# Nanobody variants against glutaredoxin

The starting design is a 122-residue nanobody (VHH) that rests all three CDR loops on a mostly helical face of glutaredoxin.

Target sequence: MIEIYGIASESHKCPACDFSVKRLEEDGIEYSIKTVLQDAKTDLGFEYKRDVIDELRRRIGQPKGSLELPKVFVNGIYIGGAKALLDYLDS

Starting design: AVQLQASGGGFVQPGGSLRLSCAASGFTSSDVWIGWFRQAPGKEREFVSYIRIIYGKTYYEDSVKGRFTISRDNSKNTVYLQMNSLRAEDTATYYCAALELDGERDILRQYWGQGTQVTVSS

Predicted starting complex, target first:
Amino acid sequence: MIEIYGIASESHKCPACDFSVKRLEEDGIEYSIKTVLQDAKTDLGFEYKRDVIDELRRRIGQPKGSLELPKVFVNGIYIGGAKALLDYLDS
Amino acid sequence: AVQLQASGGGFVQPGGSLRLSCAASGFTSSDVWIGWFRQAPGKEREFVSYIRIIYGKTYYEDSVKGRFTISRDNSKNTVYLQMNSLRAEDTATYYCAALELDGERDILRQYWGQGTQVTVSS
Repeated sequence: MIEIYGIASESHKCPACDFSVKRLEEDGIEYSIKTVLQDAKTDLGFEYKRDVIDELRRRIGQPKGSLELPKVFVNGIYIGGAKALLDYLDS
Repeated sequence: AVQLQASGGGFVQPGGSLRLSCAASGFTSSDVWIGWFRQAPGKEREFVSYIRIIYGKTYYEDSVKGRFTISRDNSKNTVYLQMNSLRAEDTATYYCAALELDGERDILRQYWGQGTQVTVSS
């Protein structure tokens, strides 16, 4: 079971997230994705989903600092980001 | 600057073959996928094939599997698409494309070359 924390939005793109999801779909691998932001009427055009961000921080043990996306879990185990996932699939 | 230069298009009868070439240069990362998309008139651009350079892993859209073969020539920094058993539905403009991954920051950059026309008609 593969879990991805990333961006799943039409107006705000994460190319590494999108490519990772595409690869999983092409290989027929079941996955879930949680988005850390959504479209909103703000100066930036989006707002953070704080509950998802807080959950992710707990799962990786990173209570502060910037979060590079995506963050990927395989069977509940944190493996890293897009490069880690793509290496897992392609190596 | 990244440069992708595609060549090898042409006219061929159904069942024929063509080989497309893409000369690629200018990447700053060693982790790249190089390959091909195509666009027929009135249709959206669709994926055809990629090769992930560091692993040599190949990917194909289902309708071209078994007919098209992507390969690389490291001595010339060139990627090839061998297209066999061509059909009328393969008629399209073919674009060389690349994805460059900076694994430290998970930044994925996409690049497009100019198109080369493939026409399959009797």

All structures and binding effects here come from computational prediction, not laboratory measurement. Residues are numbered sequentially along each chain, not by an antibody scheme.

Binder residues W33, L99 and L108 gather around the target's F19. In CDR2, R52, Y55, K57 and Y59 face a polar surface that includes target R23, D87 and D90, while D106 in CDR3 meets the target backbone at A82 and K83. Each variant is made from, and compared with, the reference: the best design so far, initially the starting design.

## 1. W33F

W33 in the binder's CDR1 lies against target F19 and L86. Changing it to phenylalanine is predicted to weaken binding greatly. No reliable bound arrangement emerges, so new contacts cannot be assigned. The smaller ring may cover this hydrophobic patch less fully.

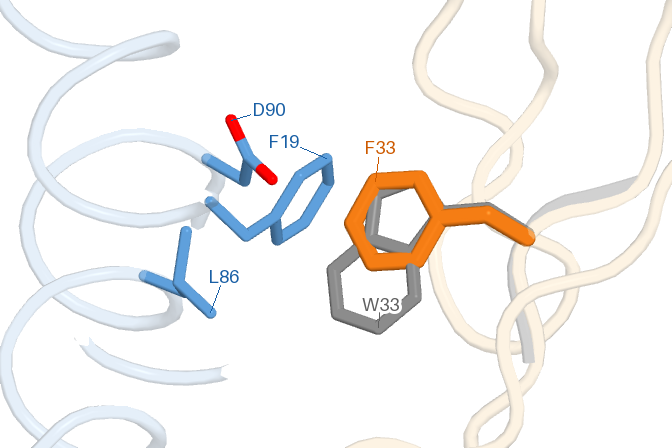
W33F overlaid on the reference pose, with the old side chain in gray, the new one in orange and target F19, L86 and D90 in blue. Each close-up shows one of several predicted models, with close polar atoms joined by dashes; the text counts only contacts that most of the models share.

## 2. W33Y

Tyrosine replaces the same tryptophan over target F19 and L86. Predicted binding is much weaker, and the nanobody's placement is uncertain. Both results suggest that a single aromatic ring is a poor substitute for the broad indole.

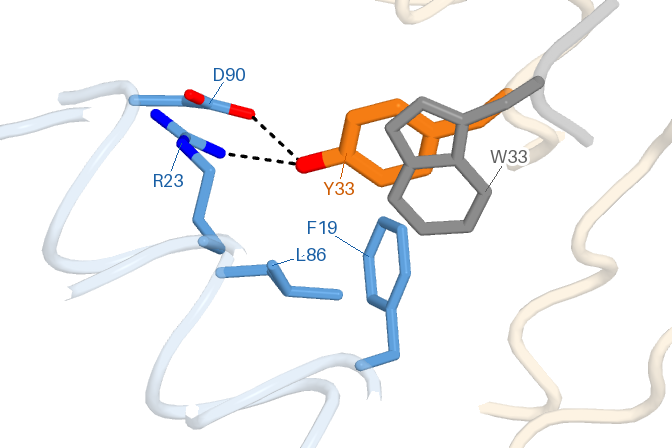
W33Y with target F19, R23, L86 and D90.

## 3. Y55N

Binder Y55, in CDR2, hydrogen-bonds to target D87 and leans on both D87 and S91. With asparagine here, predicted affinity is far lower. The complex is too uncertain to interpret in detail, but asparagine probably lacks the reach and surface to replace those contacts.

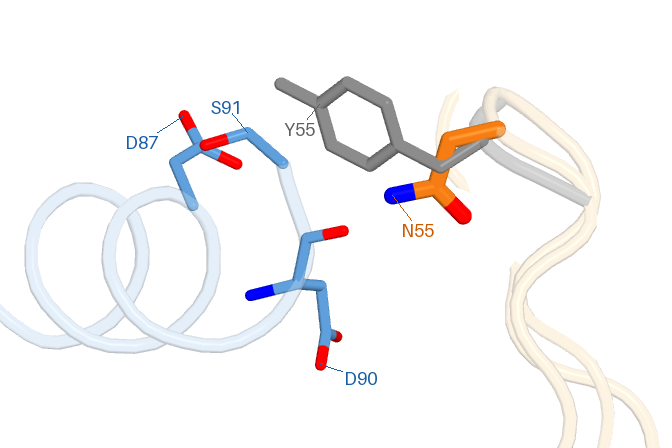
Y55N overlaid on the reference pose beside target D87, D90 and S91.

## 4. D31Q

D31 in CDR1 forms a salt bridge with target K83, while sitting near the like charge of target D87. Glutamine is predicted to weaken binding sharply. No dependable binding mode is found. Losing the salt bridge, adding length, or both could be responsible.

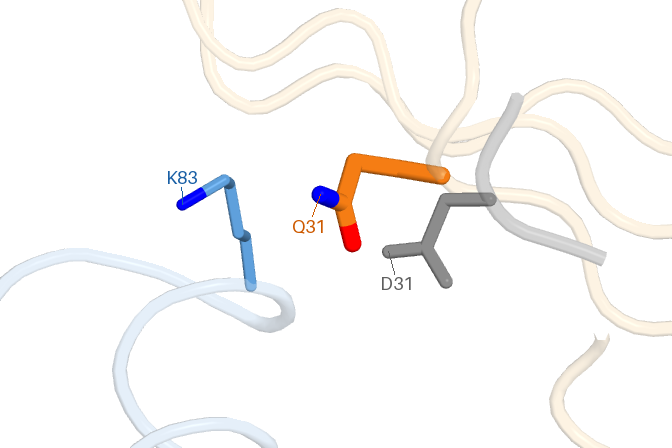
D31Q next to target K83.

## 5. D106P

The binder's D106 nestles against target G81 and A82 and hydrogen-bonds to the backbone of A82 and K83. Predicted binding is far weaker with proline, and the bound geometry is unresolved. Proline's side chain cannot accept hydrogen bonds, and its ring may also distort CDR3.

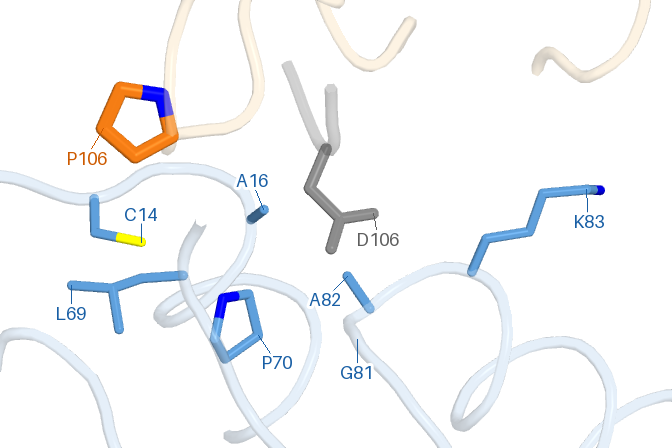
D106P overlaid on the reference pose among target residues including P70, G81, A82 and K83.

## 6. R52L

R52 in CDR2 forms salt bridges with target D87 and D90, touches L86 and hydrogen-bonds to its backbone, all near the positive target K83. Leucine gives much lower predicted affinity, with no trustworthy placement on the target. A short hydrophobic side chain presumably leaves the two acids without their main partner.

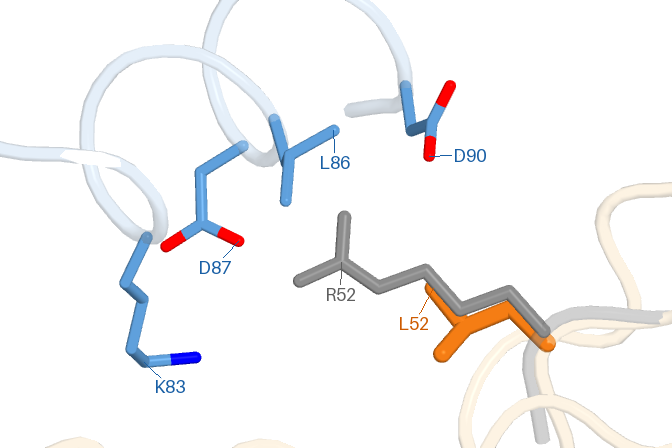
R52L overlaid on the reference pose with target K83, L86, D87 and D90.

## 7. D106R

Arginine takes the place of the binder aspartate that holds the backbone of target A82 and K83. This is predicted to weaken binding severely, and the resulting contacts cannot be read with confidence. Backbone NH groups at the start of a helix suit a small, negative acceptor, which would explain the results for both arginine and proline.

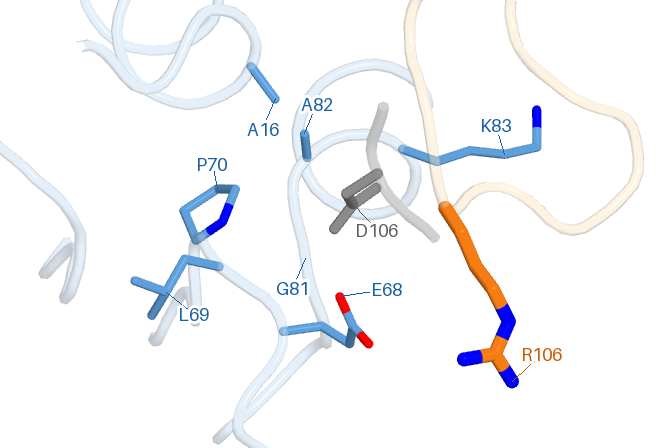
D106R overlaid on the reference pose near target residues including E68, G81, A82 and K83.

## 8. L99Y

L99 in CDR3 touches target F19. Changing it to tyrosine is predicted to strengthen binding greatly. Y99 has the same partner, so the contacts alone do not explain the gain, though an aromatic ring may fit F19 more fully. This variant becomes the reference.

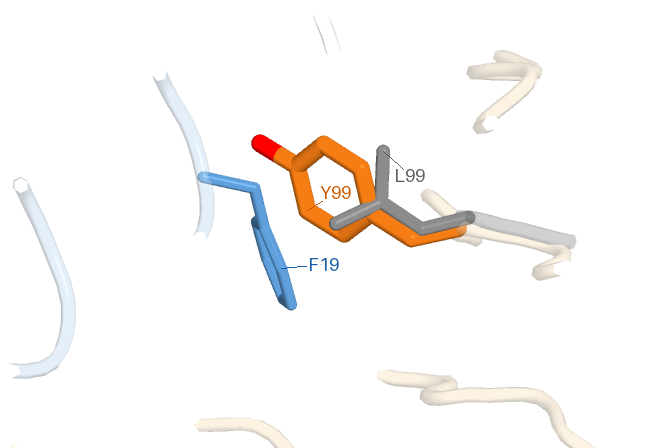
L99Y beside target F19.

## 9. Y50D

Y50 in CDR2 only grazes target F19, R23 and E26. With aspartate, predicted binding is stronger. D50 forms a salt bridge with target R23, and binder K57 no longer sits close to that like charge. The better charge pairing appears to outweigh the loss of binder Y55's hydrogen bond to target D87. The reference is now Y50D/L99Y.

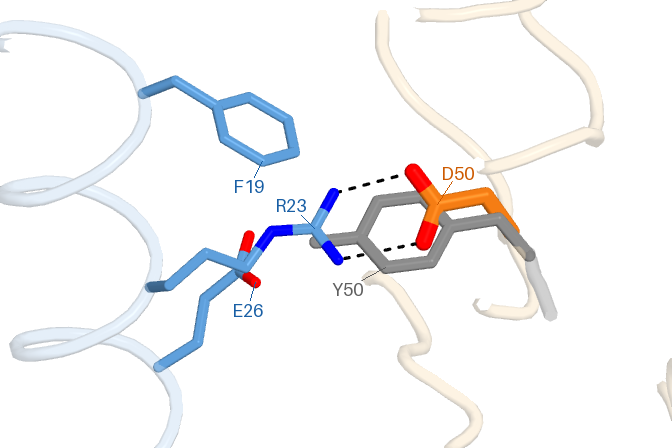
Y50D with target F19, R23 and E26.

## 10. D50N

Binder D50, paired with target R23, is changed to its neutral counterpart asparagine. Predicted affinity is lower. N50 makes only glancing contact with R23, and binder Y59 comes away from target E26. Because aspartate and asparagine are so similar in size, the charge is probably what matters, and D50 stays.

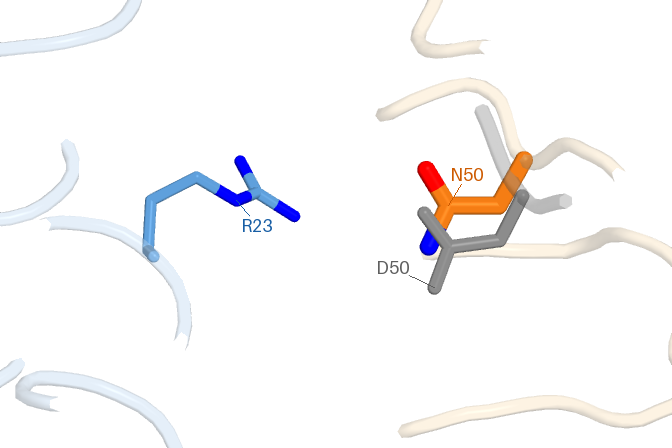
D50N next to target R23.

## 11. Y59L

Y59 in CDR2 lies along target R23, E26 and D90 and hydrogen-bonds to D90. Leucine leaves predicted binding about the same. L59 keeps the contacts with R23 and E26 but loses D90. Elsewhere, binder F47 meets target K22, and binder D62 approaches the like charge of target E26. The hydrogen bond seems dispensable or compensated, and the reference keeps Y59.

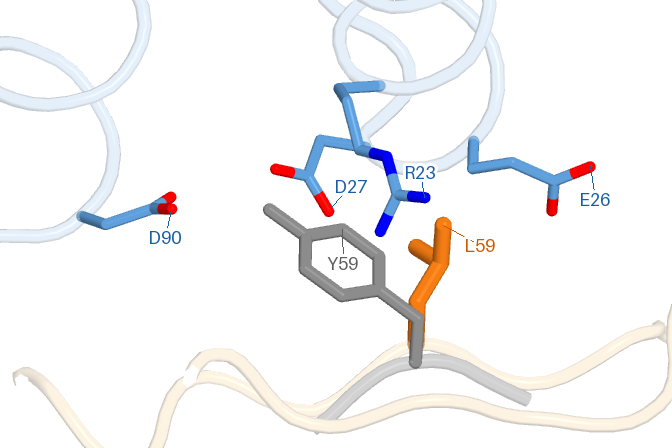
Y59L with target R23, E26, D27 and D90.

## 12. R52F

Phenylalanine replaces the binder arginine that bridges target D87 and D90 and touches L86. Predicted binding is much weaker, and no convincing complex results. As with leucine, hydrophobic bulk apparently cannot stand in for positive charge at this acidic site.

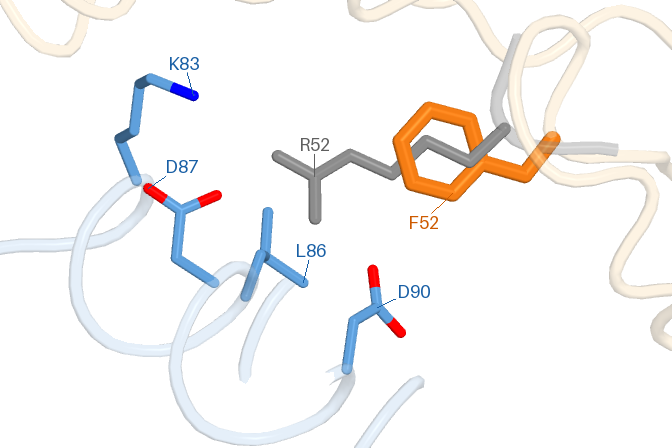
R52F with target K83, L86, D87 and D90.

## 13. G103H

G103 in CDR3 just brushes target K83. Histidine here is predicted to weaken binding. H103 settles against K83, but binder Y55 loses contact with target D87, and binder L108 with target P15. The added side chain may shift the loop or the whole nanobody at the expense of existing contacts.

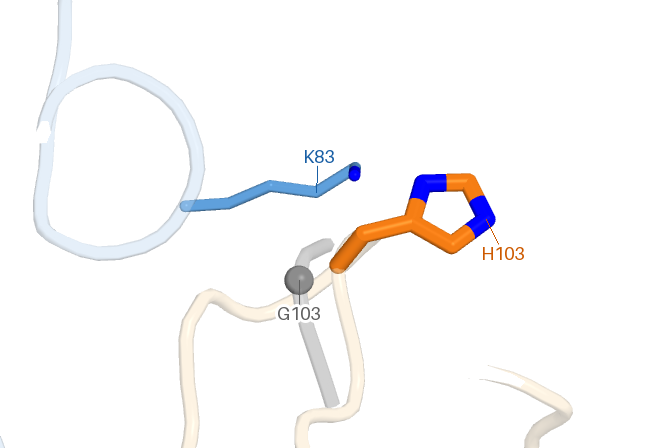
G103H beside target K83.

## 14. R52K

Binder R52, which engages target L86, D87 and D90, is changed to the similarly charged lysine. Predicted affinity is lower. K52 retains both salt bridges but neither touches L86 nor bonds to its backbone. Binder Y55 leaves target D87 and S91, while binder K57 trades contact with target D90 for a hydrogen bond to the backbone of target L89. The penalty is milder than for leucine or phenylalanine, suggesting that charge matters most and arginine's reach and shape add to it.

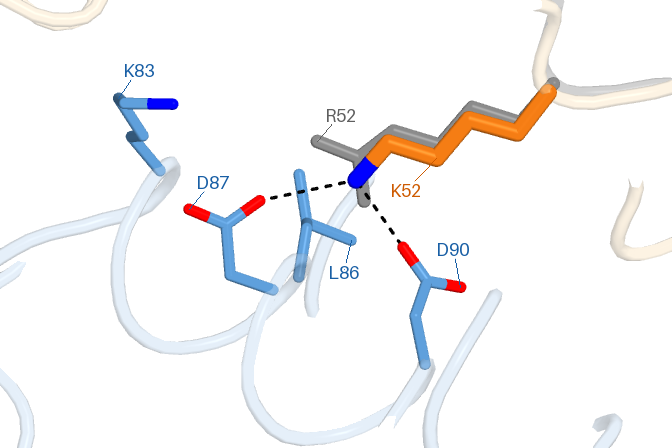
R52K with target K83, L86, D87 and D90.

## 15. W33Y

The binder tryptophan over target F19 and L86 is again changed to tyrosine, now in the Y50D/L99Y reference. Predicted binding is weaker. Y33 touches target F19, R23 and L86 and hydrogen-bonds to D90, and binder L101 reaches target L86. However, binder D106 loses its packing against target A82 and its bond to the K83 backbone, which may account for the cost. The drop is smaller than in variant 2, perhaps because D50 and Y99 help hold the interface together.

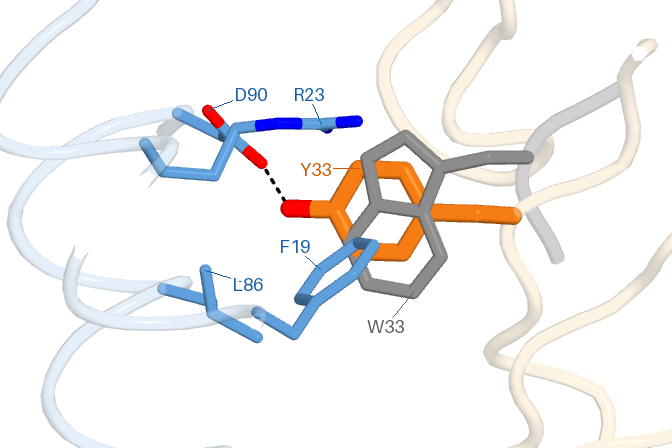
W33Y shown with target F19, R23, L86 and D90.

## 16. D31S

Serine replaces binder D31, the aspartate paired with target K83 and close to target D87. The change is predicted to strengthen binding. S31 scarcely contacts K83, but new hydrogen bonds link binder W33 to target D90, binder K57 to the backbone of target L89, and binder Y59 to target D27. Binder R52 moves clear of the like charge on target K83 and gives up its contacts with target L86.

A small neutral residue may relieve repulsion from D87 and let the nanobody resettle in a way the longer glutamine does not, although glutamine was tried on a different reference. D31S is carried forward.

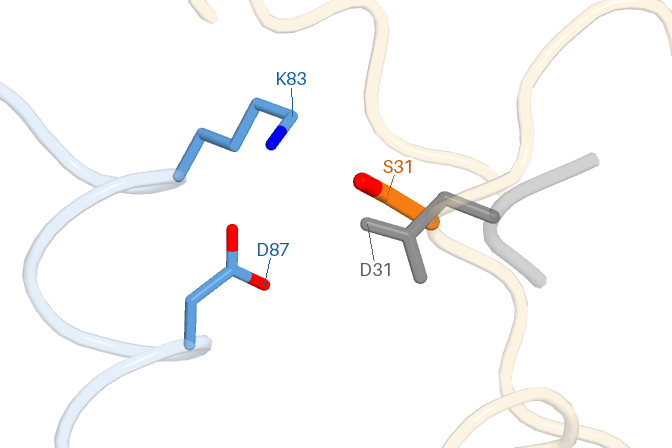
D31S with target K83 and D87.

## The resulting design

The best design overall is D31S/Y50D/L99Y. Its predicted binding is far stronger than that of the starting design, and its interface is modelled with confidence.

Final sequence: AVQLQASGGGFVQPGGSLRLSCAASGFTSSSVWIGWFRQAPGKEREFVSDIRIIYGKTYYEDSVKGRFTISRDNSKNTVYLQMNSLRAEDTATYYCAAYELDGERDILRQYWGQGTQVTVSS

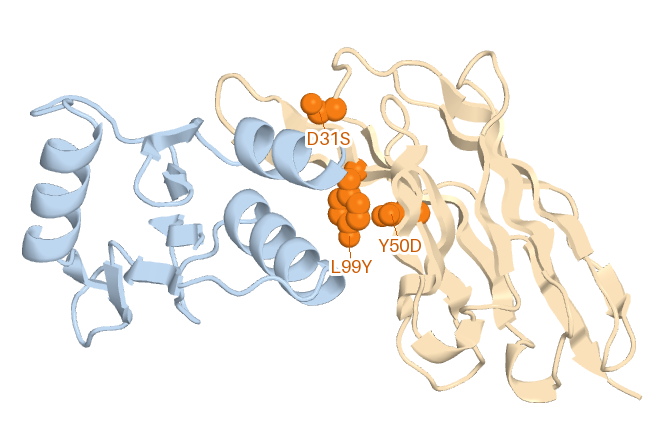
The whole final complex, with the target in pale blue, the binder in pale orange and the side chains of D31S/Y50D/L99Y as orange spheres.

## What this target wants from a binder

The predictions favor large aromatic side chains around target F19: tryptophan at binder position 33, which also covers target L86, and tyrosine at 99. They also favor matching the nearby charges, with binder D50 facing target R23 and binder R52 spanning target D87 and D90. Binder Y55 supplies a ring along that acidic edge, and binder D106 supplies a compact acceptor for the target backbone at A82 and K83.

At binder position 31, serine is preferred over aspartate, at least alongside D50 and Y99, even though it gives up a salt bridge. Position 59 is more permissive, accepting leucine where it was tried.

On the binder, the predictions argue against smaller rings at 33, a neutral residue at 50, hydrophobic residues or even lysine at 52, and asparagine at 55. They likewise disfavor glutamine at 31, histidine at 103, and proline or arginine at 106.